# A minibinder for the aspartate carbamoyltransferase regulatory chain

The target was the aspartate carbamoyltransferase regulatory chain of Methanothermobacter thermautotrophicus.

Target sequence: MDMKKPFELRVKPIKNGTVIDHITANRSLNVLNILGLPDGRSKVTVAMNMDSSQLGSKDIVKIENRELKPSEVDQIALIAPRATINIVRDYKIVEKAKVRLMDEVRGILRCPNPNCITNSDEGVENRFYVISEEPVLLRCYYCERLIEADEIESQF

Starting binder sequence: DEERRRREEMQVKMLERAAEAGEGDMDAQDELVREMRRYLGLPPGAKEDAFKKLAQDFFSDVARAADEGKAALVKIAEEYLDKFERAAQQ

All structures and binding effects described here were computed, and none was measured.

## The binder's first loop and helix 2

The first variant combined E23->I, M26->E and E35->D and was predicted to bind more tightly than the starting design. Loop position 23 gave up a salt bridge with target R10 and contact with V11, and its isoleucine settled against target Y91 and I93, plausibly burying nonpolar surface. Position 26 kept its backbone hydrogen bond to target D21 but traded target V19 and I93 for H22, bringing a like charge near D21. Position 35 made no lasting contact. No substitution could be credited alone, and all three entered the baseline.

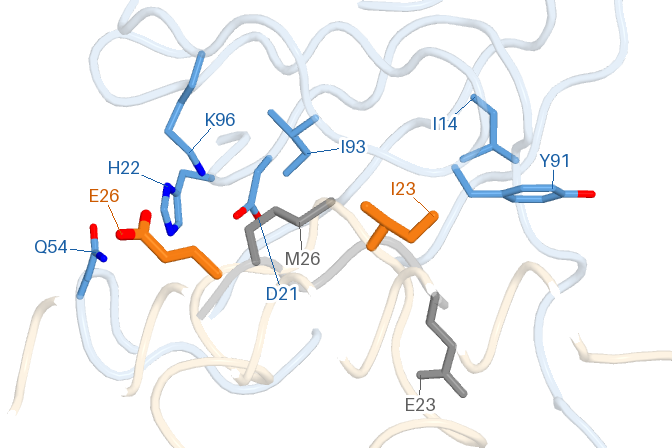
M26->E and E23->I near target D21, H22, Y91 and I93, with old side chains gray, new ones orange and target residues blue. Each close-up shows one of several predicted models, with close polar atoms joined by dashes; only those that persist from model to model count as bonds in the text.

## Binder helices 3 and 4 and the target's N-terminal segment

R7->L with K70->D left predicted binding about the same. Binder K70 had only grazed target F7, whereas the aspartate hydrogen-bonded to that residue's backbone and lay against target P6. Binder L73 lost contact with F7, perhaps offsetting the gain, and position 7 stayed off the interface. Neither substitution was kept.

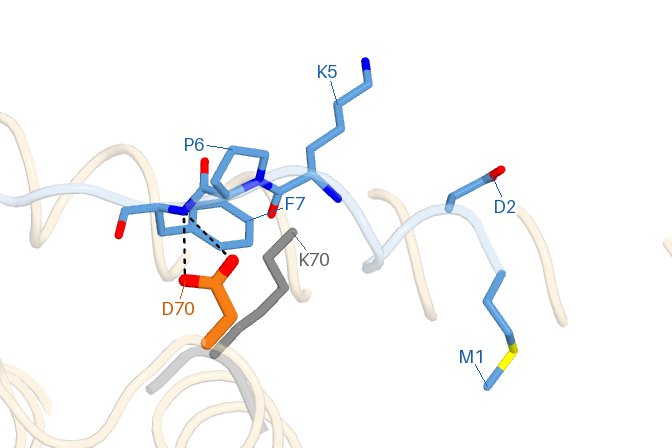
K70->D beside target K5, P6 and F7.

Pairing Q11->I with K70->D also made no appreciable predicted difference. I11 reached target M1, and D70 met target M3, P6 and F7, while binder I23 lost target I93. Extra contact with the possibly flexible N-terminus seemed worth little, and the baseline stood.

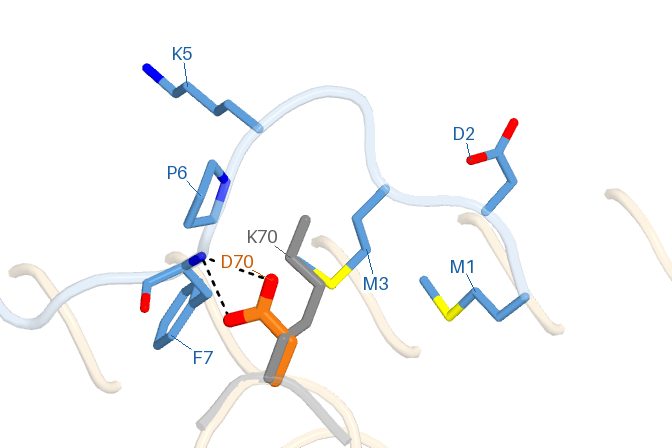
K70->D with target M1, M3, P6 and F7.

The variant carrying S60->Y, A63->F and R64->F was predicted to bind far more weakly and was discarded. In the baseline's helix 3, S60 hydrogen-bonded to the backbone of target Y91, A63 rested on target P13, and R64 lay against Y91 while holding target D90 through a salt bridge and a hydrogen bond. The variant could not be placed reliably. Three aromatic rings may have crowded this close-fitting face while removing its polar bonds.

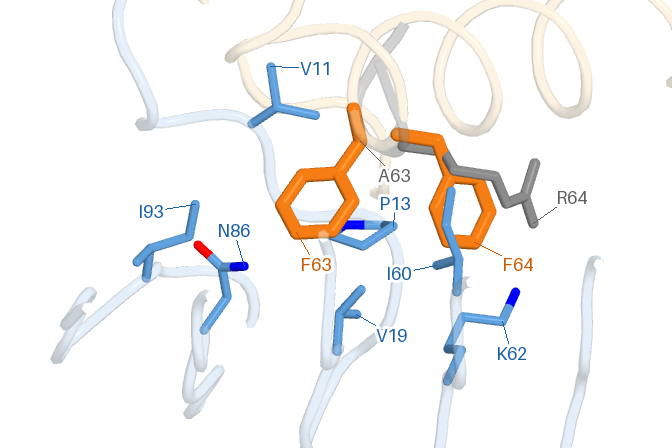
R64->F and A63->F near target V11, P13 and I93, with the old binder laid onto the new pose.

With K53->E, Q56->E and K70->D, predicted binding was essentially unchanged. E56 gained a salt bridge with target K96 and contact with I93, D70 touched target M3, and position 53 had no steady partner. Binder L73 again lost target F7. The new contacts brought no net benefit, and the variant was set aside.

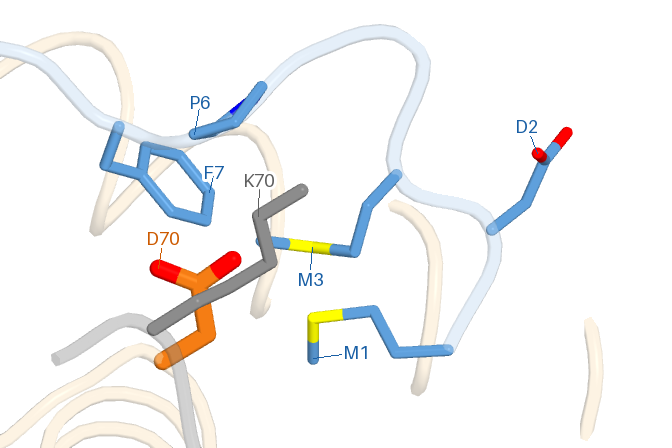
K70->D near target M3, P6 and F7.

K70->E together with A87->I was predicted to bind more weakly and was dropped. E70 formed a salt bridge with target K4, and position 87 had no regular contact before or after. These contacts did not explain the decline.

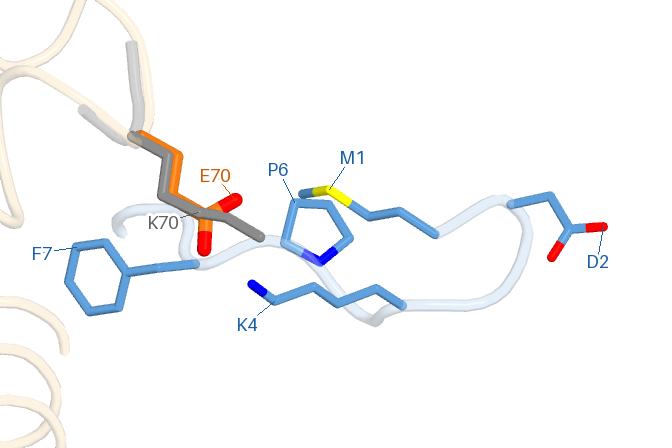
K70->E with target K4, P6 and F7.

## The junction of binder helices 1 and 2

I23->E and E26->M, which restored two starting residues, gave weaker predicted binding. E23 regained target R10 and V11, and M26 lay among target V19, D21, N86 and I93, but the binder shifted, separating its L15 from target F7 and loosening D27's contacts with target S52 and S53. Because D35 remained, the comparison supported I23 and E26 as a pair, and both stayed in the baseline.

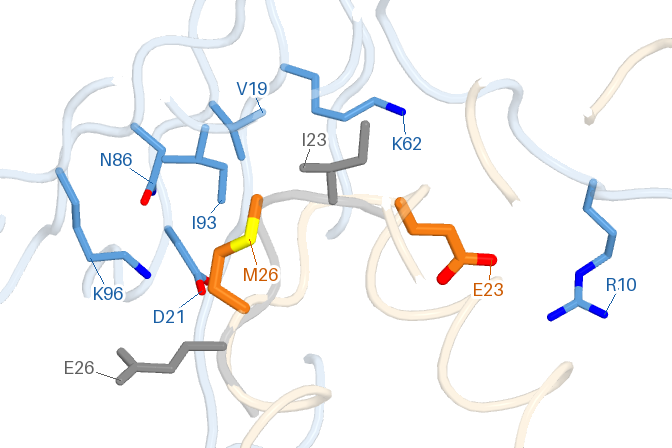
E26->M and I23->E among target R10, V19, D21, N86 and I93.

A variant with A19->M, E20->W and I23->M was predicted to bind much more weakly. A19 had fitted against target F7 and L9, with a backbone hydrogen bond to target R10, while E20 formed a salt bridge with that arginine and I23 covered target Y91 and I93. No dependable binding geometry emerged afterward. Added bulk and the lost charge were plausible causes, and none of the substitutions was retained.

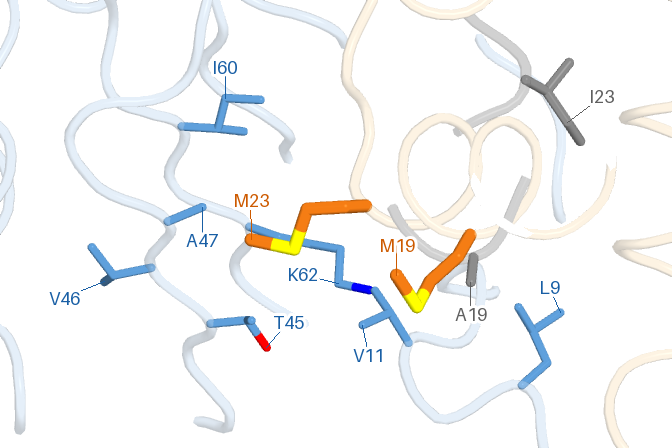
I23->M and A19->M near target L9, V11, I60 and K62, with the old binder superimposed on the new pose.

## The rim of the interface

Combining R7->L, Q56->E and K70->D yielded a variant predicted to bind more tightly, which became the baseline. Unlike the glutamine, E56 lay against target I93 and paired with target K96. L7 had no steady partner and D70 only brushed target F7, while binder R64 lost its salt bridge to target D90 and binder L73 lost F7. R7->L with K70->D had been neutral, which pointed to E56. Yet E56 had also appeared in a neutral variant, so its benefit apparently depended on the accompanying substitutions.

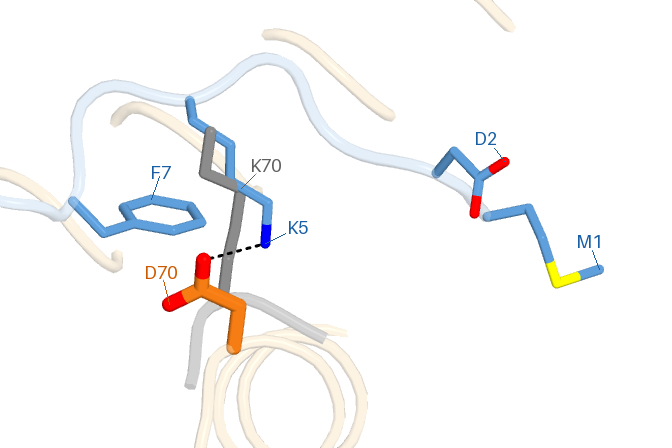
K70->D alongside target M1, D2, K5 and F7.

Q11->I, K53->E and E68->K left predicted binding level with this baseline and were not adopted. I11 made fuller contact with target M1 than the glutamine had, again to no evident advantage. Positions 53 and 68 did not engage the target.

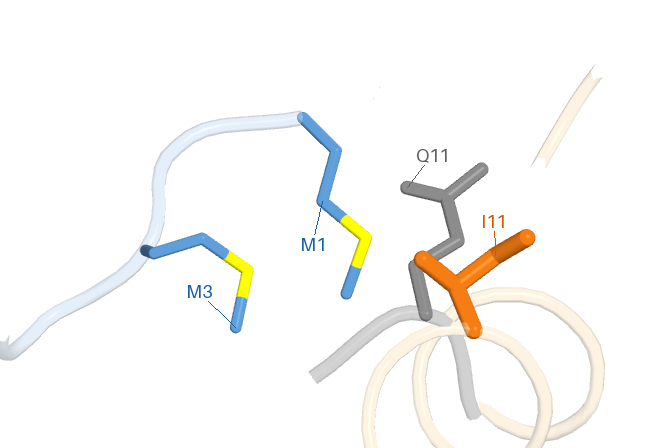
Q11->I beside target M1 and M3.

A21->G with K53->E was predicted to bind slightly more tightly, and both were carried forward. Glycine preserved the backbone hydrogen bond to target K62. E53 made no steady contact, but binder D57 gained a salt bridge with target K92. Removing a nearby positive charge may have helped, although earlier variants containing K53->E had been neutral and the glycine's contribution was not isolated.

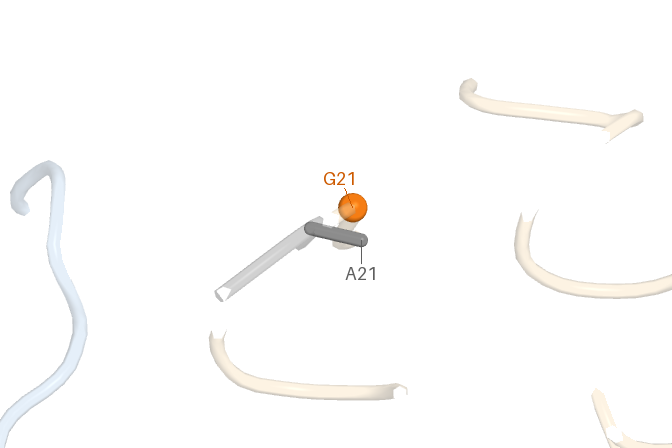
A21->G, with no target residue near enough to be drawn.

Predicted binding hardly moved with Q11->I, A71->E and Q89->A, so the baseline was retained. I11 once more reached target M1, and the other two positions stayed clear of the target. Elsewhere, binder I23 lost target V88 and binder A66 lost target P13.

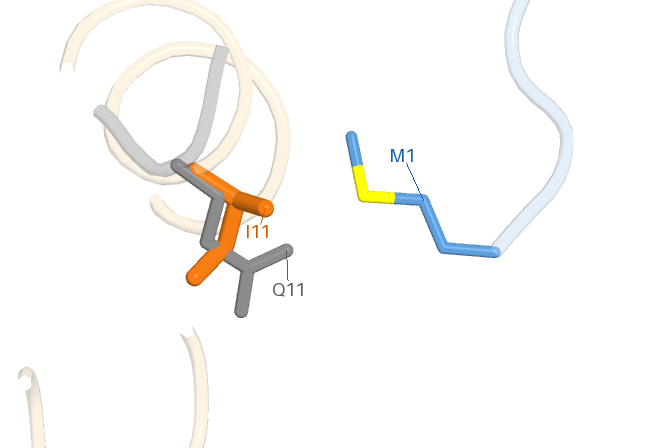
Q11->I next to target M1.

The Q29->R and Y80->F variant was predicted to bind about as tightly as the baseline and was not kept. R29 brought a positive charge near target K96, possibly balanced by a new salt bridge between that lysine and binder E26. Position 80 remained outside the interface.

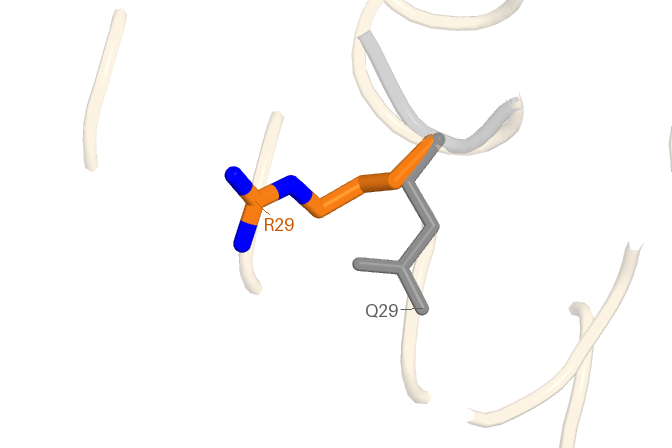
Q29->R, with no target residue within drawing range.

## Target Y91 to I93 and the binder's helical bundle

I23->P, E53->K and E56->D together were predicted to make binding far weaker and were rejected. I23 had touched target V88, Y91 and I93, but proline reached only I93. The shorter D56 lost the salt bridge to target K96, and K53 placed a positive charge near target K92. Both packing and charge pairing appeared to suffer, in unknown proportions.

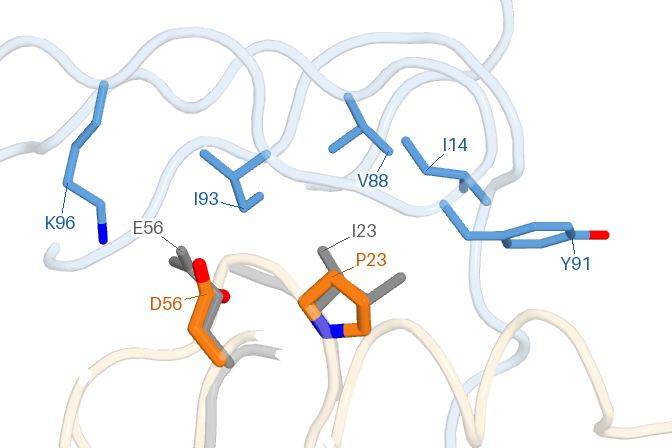
I23->P and E56->D with target V88, Y91, I93 and K96.

Much weaker binding was also predicted for E16->I, I23->Y and R64->Q. Y23 kept the isoleucine's partners and added hydrogen bonds, and I16 reached target M1. However, Q64 retained only its contact with target Y91, losing both bonds to target D90, and binder D57 lost target K92. These losses may have outweighed the gains, so tyrosine itself could not be blamed. The baseline stood.

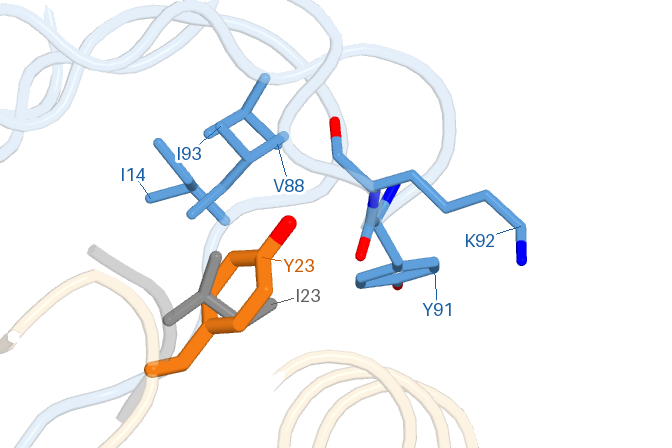
I23->Y against target V88, Y91, K92 and I93.

Y80->F with R86->E had little effect on predicted binding and was not carried forward. Neither helix 4 position engaged the target before or after. Elsewhere, gains along the target's N-terminal segment accompanied losses that included the salt bridge from binder D57 to target K92.

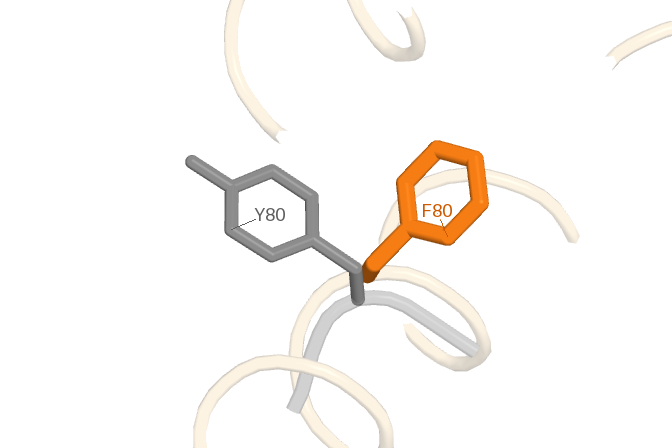
Y80->F, with no target residue close enough to show.

The variant bearing I23->M, S60->Y and V62->I was predicted to bind far more weakly and was discarded. M23 touched target K92 and I93 but left V88 and Y91, and position 62 lost a marginal contact with target L9. Y60 lay against target Y91 and K92 without the serine's hydrogen bond, and binder E56, D57 and R64 each lost a contact. The ring may have displaced helix 3, although S60->Y was never tested alone.

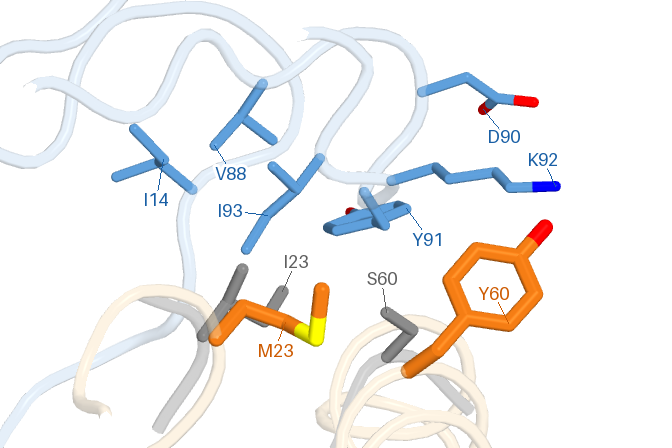
I23->M and S60->Y near target V88, D90, Y91, K92 and I93.

## The assembled interface

The best design carried R7->L, A21->G, E23->I, M26->E, E35->D, K53->E, Q56->E and K70->D, and was predicted to bind far more tightly than the start.

Final binder sequence: DEERRRLEEMQVKMLERAAEGGIGDEDAQDELVRDMRRYLGLPPGAKEDAFKELAEDFFSDVARAADEGDAALVKIAEEYLDKFERAAQQ

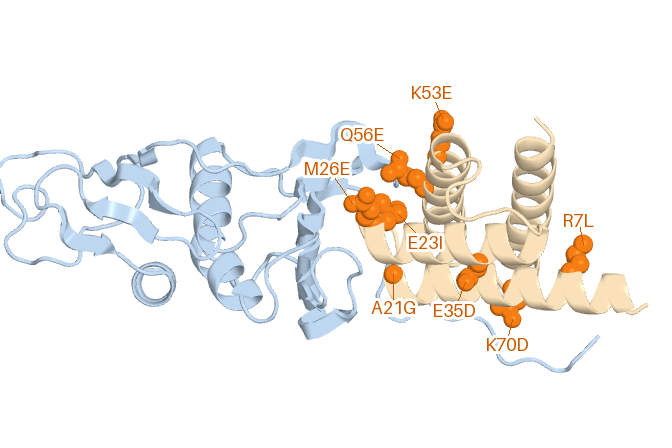
The final complex, with the target pale blue, the binder pale orange and side chains that differ from the start as orange spheres.

The predictions favored a compact hydrophobic contact flanked by acidic residues. Binder I23, supported as a pair with E26, covered target V88, Y91 and I93. Binder D25 and D27 paired with target K58, E56 with target K96, and D57 with target K92. Small binder residues sat where the chains came close, with A19 at target L9, S60 at the target Y91 backbone and A63 at target P13, while binder R64 complemented target D90.

The predictions disfavored combinations that replaced I23, enlarged those small residues, shortened E56 or removed R64. Added contact with target M1 and M3 brought no evident gain.